Single substitutions in a nanobody designed against HypA

The target was the hydrogenase maturation factor HypA from an unclassified member of the Spirochaetota. The site consisted mainly of β-strands, with a few loop residues, and mixed charged and nonpolar side chains.

Target sequence: MMRVFQPDRQFTEFTMHELSLAMSVREIVEDAAKQNGAKKVNEVNIIVGEFSSVSSDALEFAMDVAKKGSVFEEAKINIKTTKTILLCSQCNQETAMKDYIFKCGACESASVKIVSGDRMYVDSIDIEN

Starting nanobody: QVQLVESVGGLVQPGDSLRLSCAASGPDDYIDIMAWFRQVPGKEREFVSHIVGEGYTRYADSVEGRFTISRDSAKRTVYLQMNTLAPEDTAAYYCAADSEHDVLLRSEKSYDSWGQGTLVTVSS

Structure prediction before any mutation:
Amino acid sequence: MMRVFQPDRQFTEFTMHELSLAMSVREIVEDAAKQNGAKKVNEVNIIVGEFSSVSSDALEFAMDVAKKGSVFEEAKINIKTTKTILLCSQCNQETAMKDYIFKCGACESASVKIVSGDRMYVDSIDIEN
Amino acid sequence: QVQLVESVGGLVQPGDSLRLSCAASGPDDYIDIMAWFRQVPGKEREFVSHIVGEGYTRYADSVEGRFTISRDSAKRTVYLQMNTLAPEDTAAYYCAADSEHDVLLRSEKSYDSWGQGTLVTVSS
């Protein structure tokens, strides 16, 4: 079993239907498998940011549909939710967002921006050559 | 219960480079935040660097421009490339990963998974 790094393909947090997202994931996985000479994909690892507007449960169901007839039909679909991380311009600290409050967790400044956890992406696939 | 194992450190001369690695194992397939800390004997652990998500990186002021953190998600491994080493970089280096964390990512309290540490000595 060989794990390969999946190139960064971004899905914005715009209101996409989860089945449409799953079909986009299918395209990414099939392309990565082809580029790596895979005969079979055993696992697909998907990351869903807390602030991505993607339902992990709905995506899981949609992936079961989207994988039919593909190189990854029998693959385990792993979906992990990650926390949203804020960078504060006042104190230069990174903090995890709590309760969807856009404030720095260290100094309580509202001068924050999201630096992670606002997207969905394919992290990696496990293949057989 | 992620387990972290750092590579062997070393004894180097000022100006040398050294690359540390830290491999993660255990039931969690993805670790969103990985970090390096260091500790000089008699002092508290201090933040060195972290890498978050797809590659957002930050560094302590004392190492910025000399050290580079990177990650290989397929190998579940984080690296610290240390260039232009100086005697003040002598310390035990620890890798850390989040699983349950406090609000503050540069605080050691935000990390509950730790390596055993590896000694880097830069001779004078």
């Amino acid at each position: 079993m060989m794990r390969v790094f999946q190139p960064d393909r971004q899905f914005t947090e715009f209101t996409m239907h989860e089945l449409s997202l799953a079909m986009s994931v299918r395209e990414i996985v099939e392309d990565a498998a082809k580029q790596n000479g895979a005969k079979k994909v055993n696992e697909v690892n998907i990351i869903v940011g807390e602030f991505s507007s993607v339902s992990s449960d709905a995506l899981e169901f949609a992936m079961d549909v989207a994988k039919k007839g593909s190189v990854f039909e029998e693959a385990k679909i792993n979906i992990k939710t990650t926390k949203t991380i804020l960078l504060c311009s006042q104190c230069n600290q990174e903090t995890a967002m709590k309760d969807y409050i856009f404030k720095c967790g260290a100094c309580e400044s509202a001068s924050v921006k999201i630096v992670s956890g606002d997207r969905m992406y394919v992290d990696s696939i496990d293949i057989e050559n | 219960q992620v387990q972290l194992v750092e590579s062997v450190g070393g004894l180097v001369q000022p100006g040398d480079s050294l690359r540390l690695s830290c491999a993660a194992s255990g039931p969690d397939d993805y670790i969103d935040i990985m970090a390096w800390f260091r500790q000089v004997p008699g002092k508290e652990r201090e933040f060195v660097s972290h890498i978050v998500g797809e590659g957002y990186t930050r560094y302590a002021d004392s190492v910025e421009g000399r050290f580079t953190i990177s990650r290989d998600s397929a190998k579940r491994t984080v690296y610290l490339q240390m260039n232009t080493l100086a005697p003040e970089d002598t310390a035990a280096y620890y890798c850390a990963a989040d699983s349950e964390h406090d609000v503050l990512l540069r605080s050691e309290k935000s990390y509950d998974s730790w390596g055993q540490g590896t000694l880097v000595t830069v001779s004078s």

All structures and binding outcomes described here were predicted by computation, and none was measured. Residues are numbered sequentially along each chain, not by an antibody convention. Each variant was made from, and compared with, the incumbent, meaning the best design up to that point.

1. With p.Val103Pro in CDR3, predicted binding was essentially unchanged. Valine had rested against target Thr95 and Gly105, whereas proline lay against target Ala96 and kept the backbone hydrogen bond to it. Elsewhere, binder Ala74 met target Phe5, and binder Lys75 hydrogen-bonded to target Tyr121. The starting design remained the incumbent.

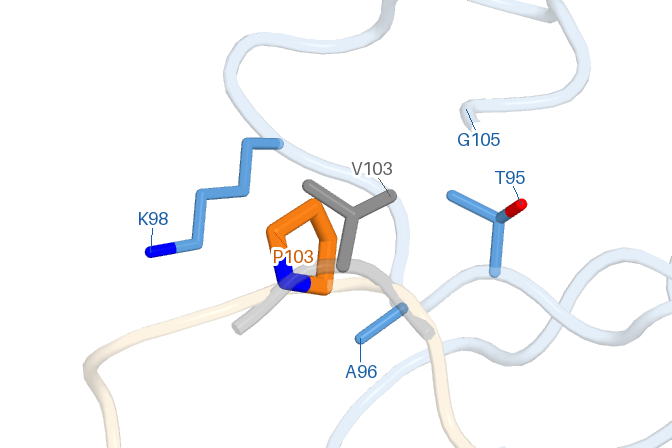
The p.Val103Pro substitution, with the old side chain in gray, the new one in orange, and target Thr95, Ala96, Lys98 and Gly105 in blue. Dashes in these pictures mark polar contacts in a single prediction; the text goes by what most predictions agree on, which may be fewer bonds.

2. The CDR2 variant p.Arg58Gln ranked worse. Arginine had formed a salt bridge with target Glu94 and a hydrogen bond with target Asn92. Neutral glutamine still touched Glu94 and bonded to the Asn92 backbone, but the salt bridge disappeared, and binder Leu105 lost its packing and backbone bond with Glu94. The contacts did not establish which change, if any, was responsible.

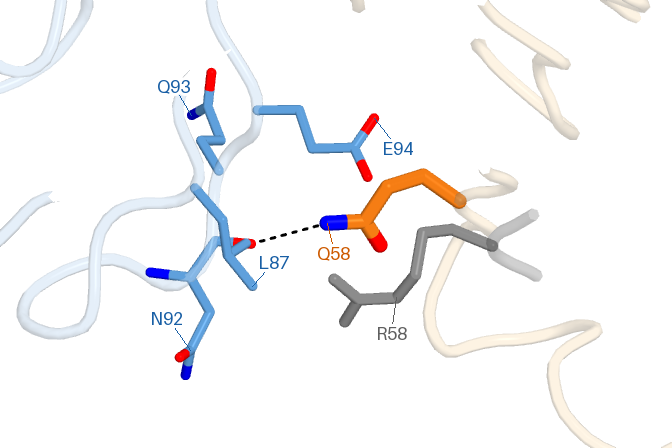
The p.Arg58Gln substitution beside target Leu87, Asn92, Gln93 and Glu94.

3. Introducing p.Leu105Tyr into CDR3 made predicted binding much weaker. Leucine had fitted against target Ile85, Glu94, Thr95 and Ala96, with a backbone hydrogen bond to Glu94. Tyrosine lost that bond and the Ala96 contact, while binder Val103 lost its bond to Ala96 and binder Val52 left Ile85. The larger ring probably displaced the loop, outweighing new links from binder His101 and Asp102 to target Lys83 and Lys98, respectively.

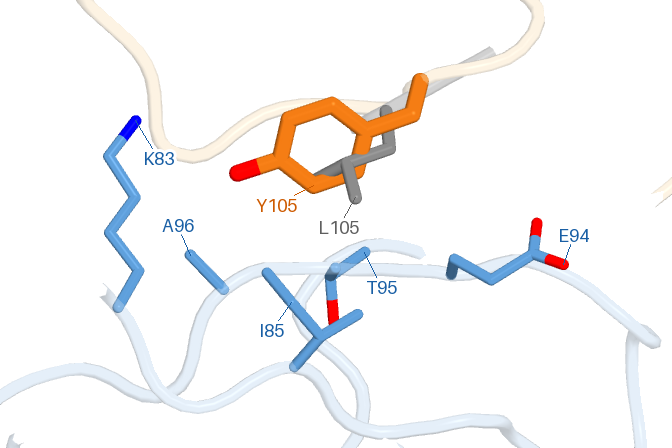
The p.Leu105Tyr substitution with target Lys83, Ile85, Glu94, Thr95 and Ala96.

4. By the model, the CDR1 variant p.Asp32Leu was less likely to bind. Aspartate had touched target Thr82, and leucine kept that contact while also reaching target Lys83. The added packing did not explain the decline, although a small acidic residue may suit these polar, positively charged surroundings better than a hydrophobic one.

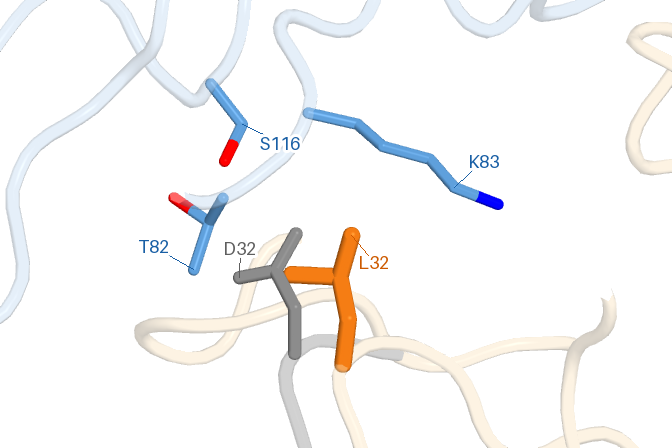
The p.Asp32Leu substitution near target Thr82, Lys83 and Ser116.

5. For p.Leu105Phe, predicted binding was reduced. Phenylalanine contacted the same target residues as leucine, but the backbone hydrogen bonds from binder positions 105 and 103 to target Glu94 and Ala96 were lost. Binder His50 also left Glu94, while binder Asp102 gained a salt bridge with target Lys98. Together with tyrosine, this suggested that an aromatic ring fitted poorly here, with or without a hydroxyl.

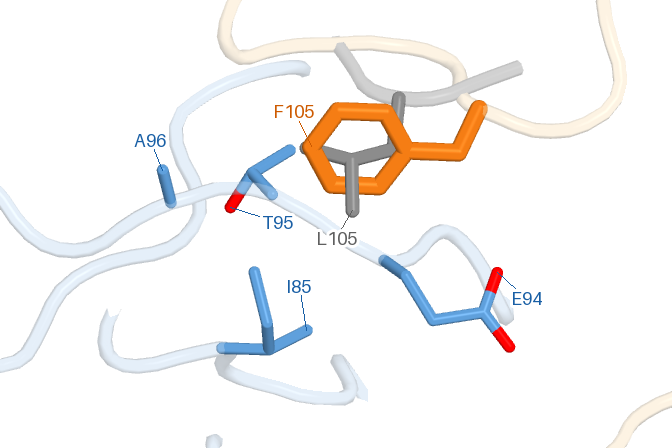
The p.Leu105Phe substitution with target Ile85, Glu94, Thr95 and Ala96.

6. The variant p.Arg58Val ranked about level with the incumbent and was not carried forward. Valine lay against target Glu94 without arginine's salt bridge or its bond to target Asn92, and binder His50 and Leu105 lost contact with Glu94. New hydrogen bonds, from binder Gly53 to target Tyr121 and from binder Glu54 to target Ser116 and Gly117, may have supplied compensation that the glutamine variant lacked.

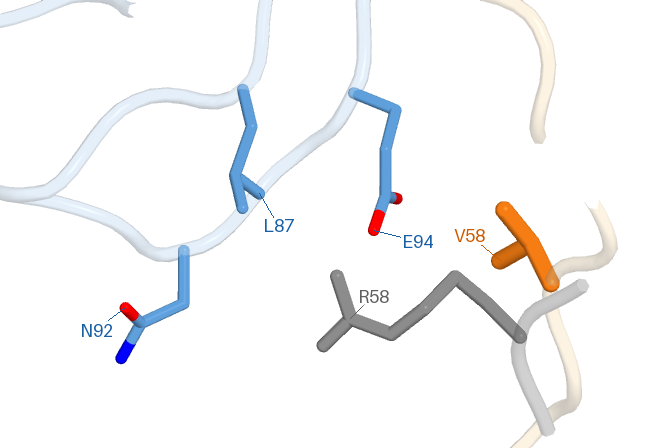
The p.Arg58Val substitution beside target Leu87, Asn92 and Glu94.

7. With p.Tyr56Ala in CDR2, predicted binding was greatly reduced. Tyrosine had hydrogen-bonded to target Glu94 and packed against both it and target Val115. The variant could not be placed reliably on the target, leaving its contacts unknown. Alanine's methyl group was presumably too short to span those residues.

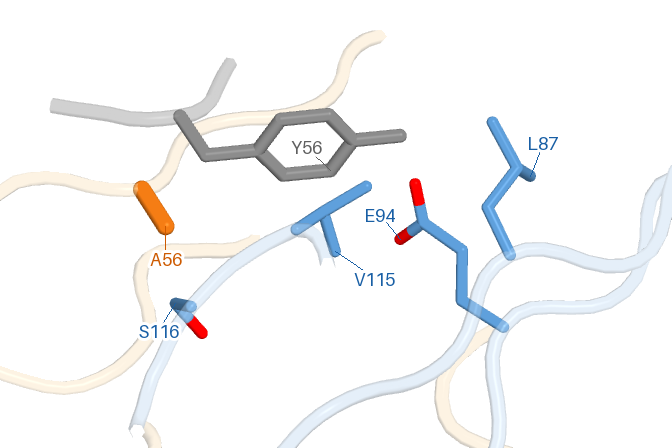
The p.Tyr56Ala substitution with target Leu87, Glu94, Val115 and Ser116.

8. The CDR3 substitution p.Arg106Tyr gave weaker predicted binding. Arginine's salt bridge with target Glu94 gave way to packing against target Gln93. Binder His50 also lost contact with Glu94, as did binder Leu105 with target Thr95. A neutral ring appeared to be a poor replacement for a positive charge beside this glutamate.

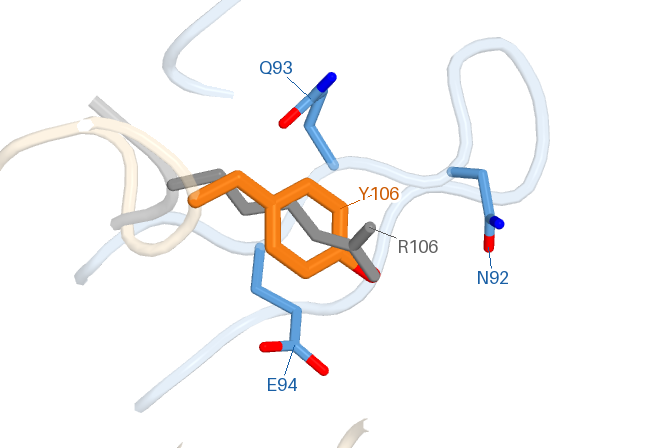
The p.Arg106Tyr substitution near target Asn92, Gln93 and Glu94.

9. The variant p.Tyr56Gly ranked far worse. Glycine removed the whole side chain that had joined target Glu94 and Val115, and no dependable arrangement of the complex emerged. Since alanine had behaved similarly, the missing side chain was a likelier cause than glycine's flexibility.

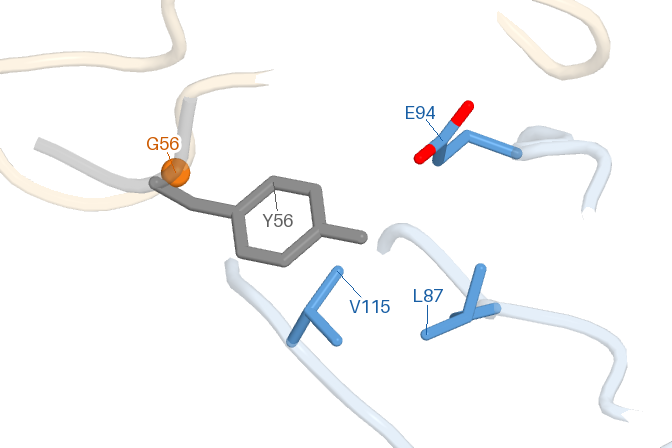
The p.Tyr56Gly variant overlaid on the earlier design's pose, with target Leu87, Glu94 and Val115.

10. A nanobody carrying p.Tyr56Asn was much less likely to bind, by the model. Its position on the target was again uncertain. Asparagine can donate hydrogen bonds, but it lacks the reach and flat surface that tyrosine had offered target Glu94 and Val115. Polarity alone therefore seemed insufficient.

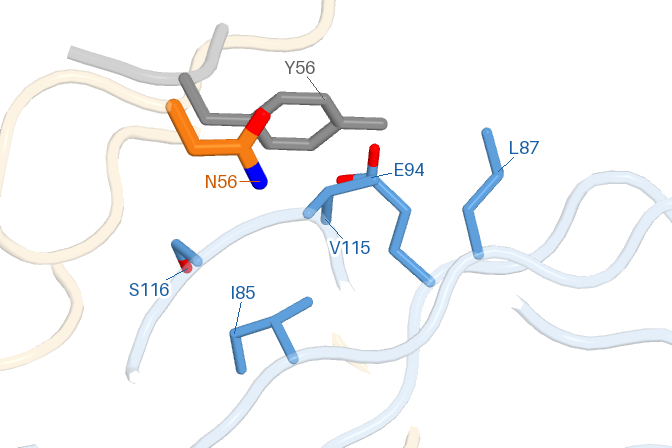
The p.Tyr56Asn substitution with target Ile85, Leu87, Glu94, Val115 and Ser116.

11. After p.His50Arg in CDR2, predicted binding was far weaker. Histidine had rested against target Glu94, and arginine formed a salt bridge with it. However, binder Arg58 lost its hydrogen bond to target Asn92, and binder Leu105 left target Thr95. Because binder Arg58 and Arg106 already paired with Glu94, another long, positive side chain may have caused crowding and repulsion.

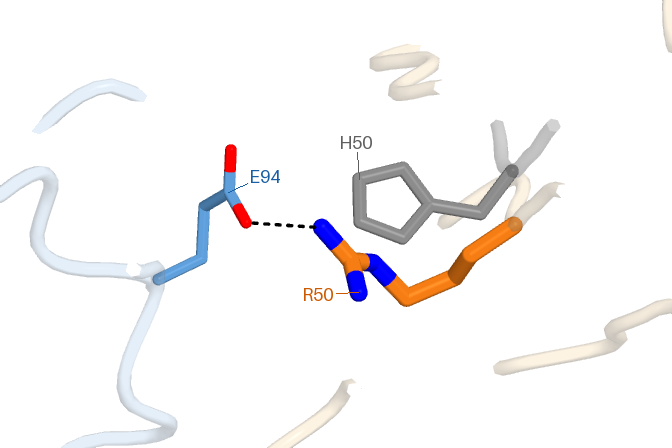
The p.His50Arg substitution beside target Glu94.

12. The CDR3 substitution p.His101Phe left predicted binding about the same. Histidine had only grazed target Lys83, and phenylalanine made no persistent contact with the target. Neither ring seemed to contribute much, and the incumbent was retained.

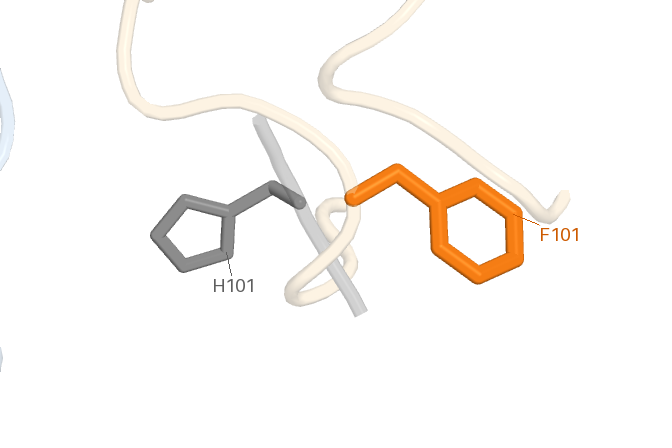
The p.His101Phe substitution, with the old binder overlaid on the new pose and no target residue near enough to draw.

13. With p.Val103Phe, the ranking hardly moved, and the starting design stayed the incumbent. Phenylalanine kept the backbone hydrogen bond to target Ala96 but gave up valine's packing against target Thr95 and Gly105. As with proline, the result implied that this packing mattered little.

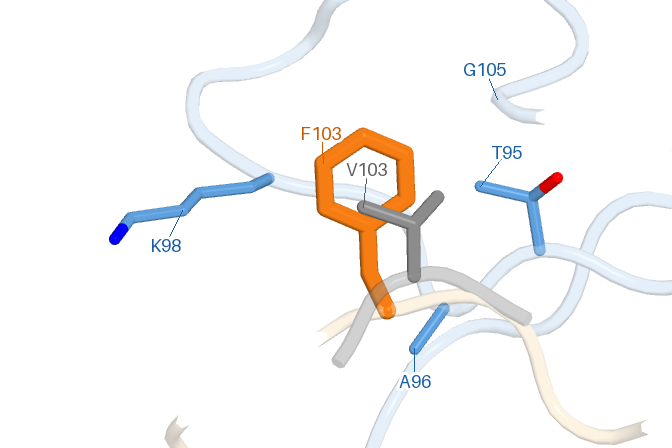
The p.Val103Phe substitution with target Thr95, Ala96, Lys98 and Gly105.

14. For p.Val52Ile in CDR2, predicted binding was improved, and the variant became the incumbent. Both side chains lay against target Ile85, and isoleucine's extra carbon may have made that hydrophobic contact snugger. The contacts alone did not explain the gain: none was added, binder Val103 lost its backbone bond to target Ala96, and binder Leu105 left target Thr95.

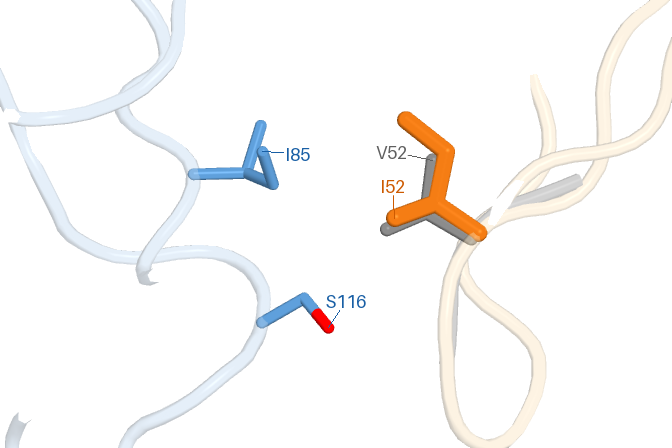
The p.Val52Ile substitution near target Ile85 and Ser116.

15. Adding p.His101Tyr to the incumbent carrying Ile52 made predicted binding stronger, and the substitution was kept. In that background, histidine had made no lasting target contact. Tyrosine lay against target Thr82, Lys83 and Ile85 and hydrogen-bonded to the Lys83 backbone. Its hydroxyl may have anchored the ring as phenylalanine could not, although phenylalanine had been tested only alongside binder Val52.

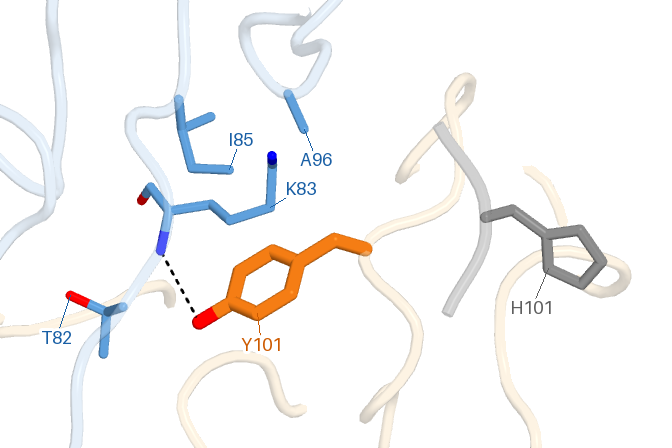
The p.His101Tyr substitution with target Thr82, Lys83, Ile85 and Ala96, the old binder being overlaid on the new pose.

The best design overall was p.Val52Ile + p.His101Tyr. It ranked better than the starting nanobody, and its interface was predicted with moderate confidence.

Final nanobody: QVQLVESVGGLVQPGDSLRLSCAASGPDDYIDIMAWFRQVPGKEREFVSHIIGEGYTRYADSVEGRFTISRDSAKRTVYLQMNTLAPEDTAAYYCAADSEYDVLLRSEKSYDSWGQGTLVTVSS

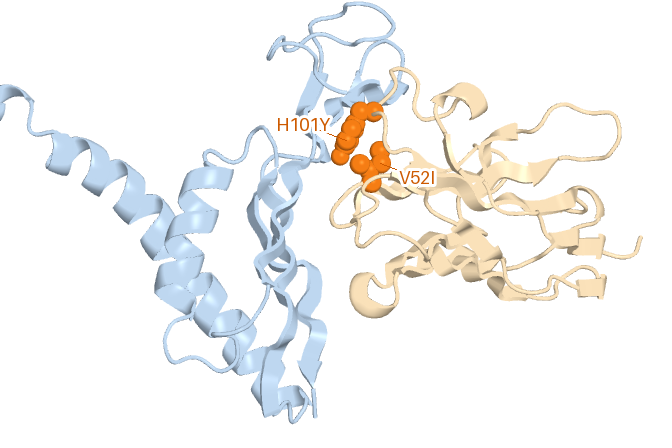
The whole final complex, with the target in pale blue, the binder in pale orange, and binder Ile52 and Tyr101 as orange spheres.

Taken together, the predictions favored a binder organized around target Glu94 and Ile85. Near Glu94, they favored tyrosine at binder position 56 for packing and hydrogen bonding, histidine at 50, and a positively charged arginine at 106. Position 58 accepted arginine or valine. Near Ile85, they favored aliphatic side chains, isoleucine at binder position 52 and leucine at 105, plus a tyrosine at 101 able to reach the target backbone. Binder position 103 tolerated varied nonpolar side chains. Binder Tyr30, Glu54 and Leu104 also contacted the target in both the starting and final designs but were never varied.

The predictions weighed most heavily against small residues at binder position 56, arginine at 50 and tyrosine at 105. They also disfavored phenylalanine at 105, glutamine at 58, tyrosine at 106 and leucine at 32.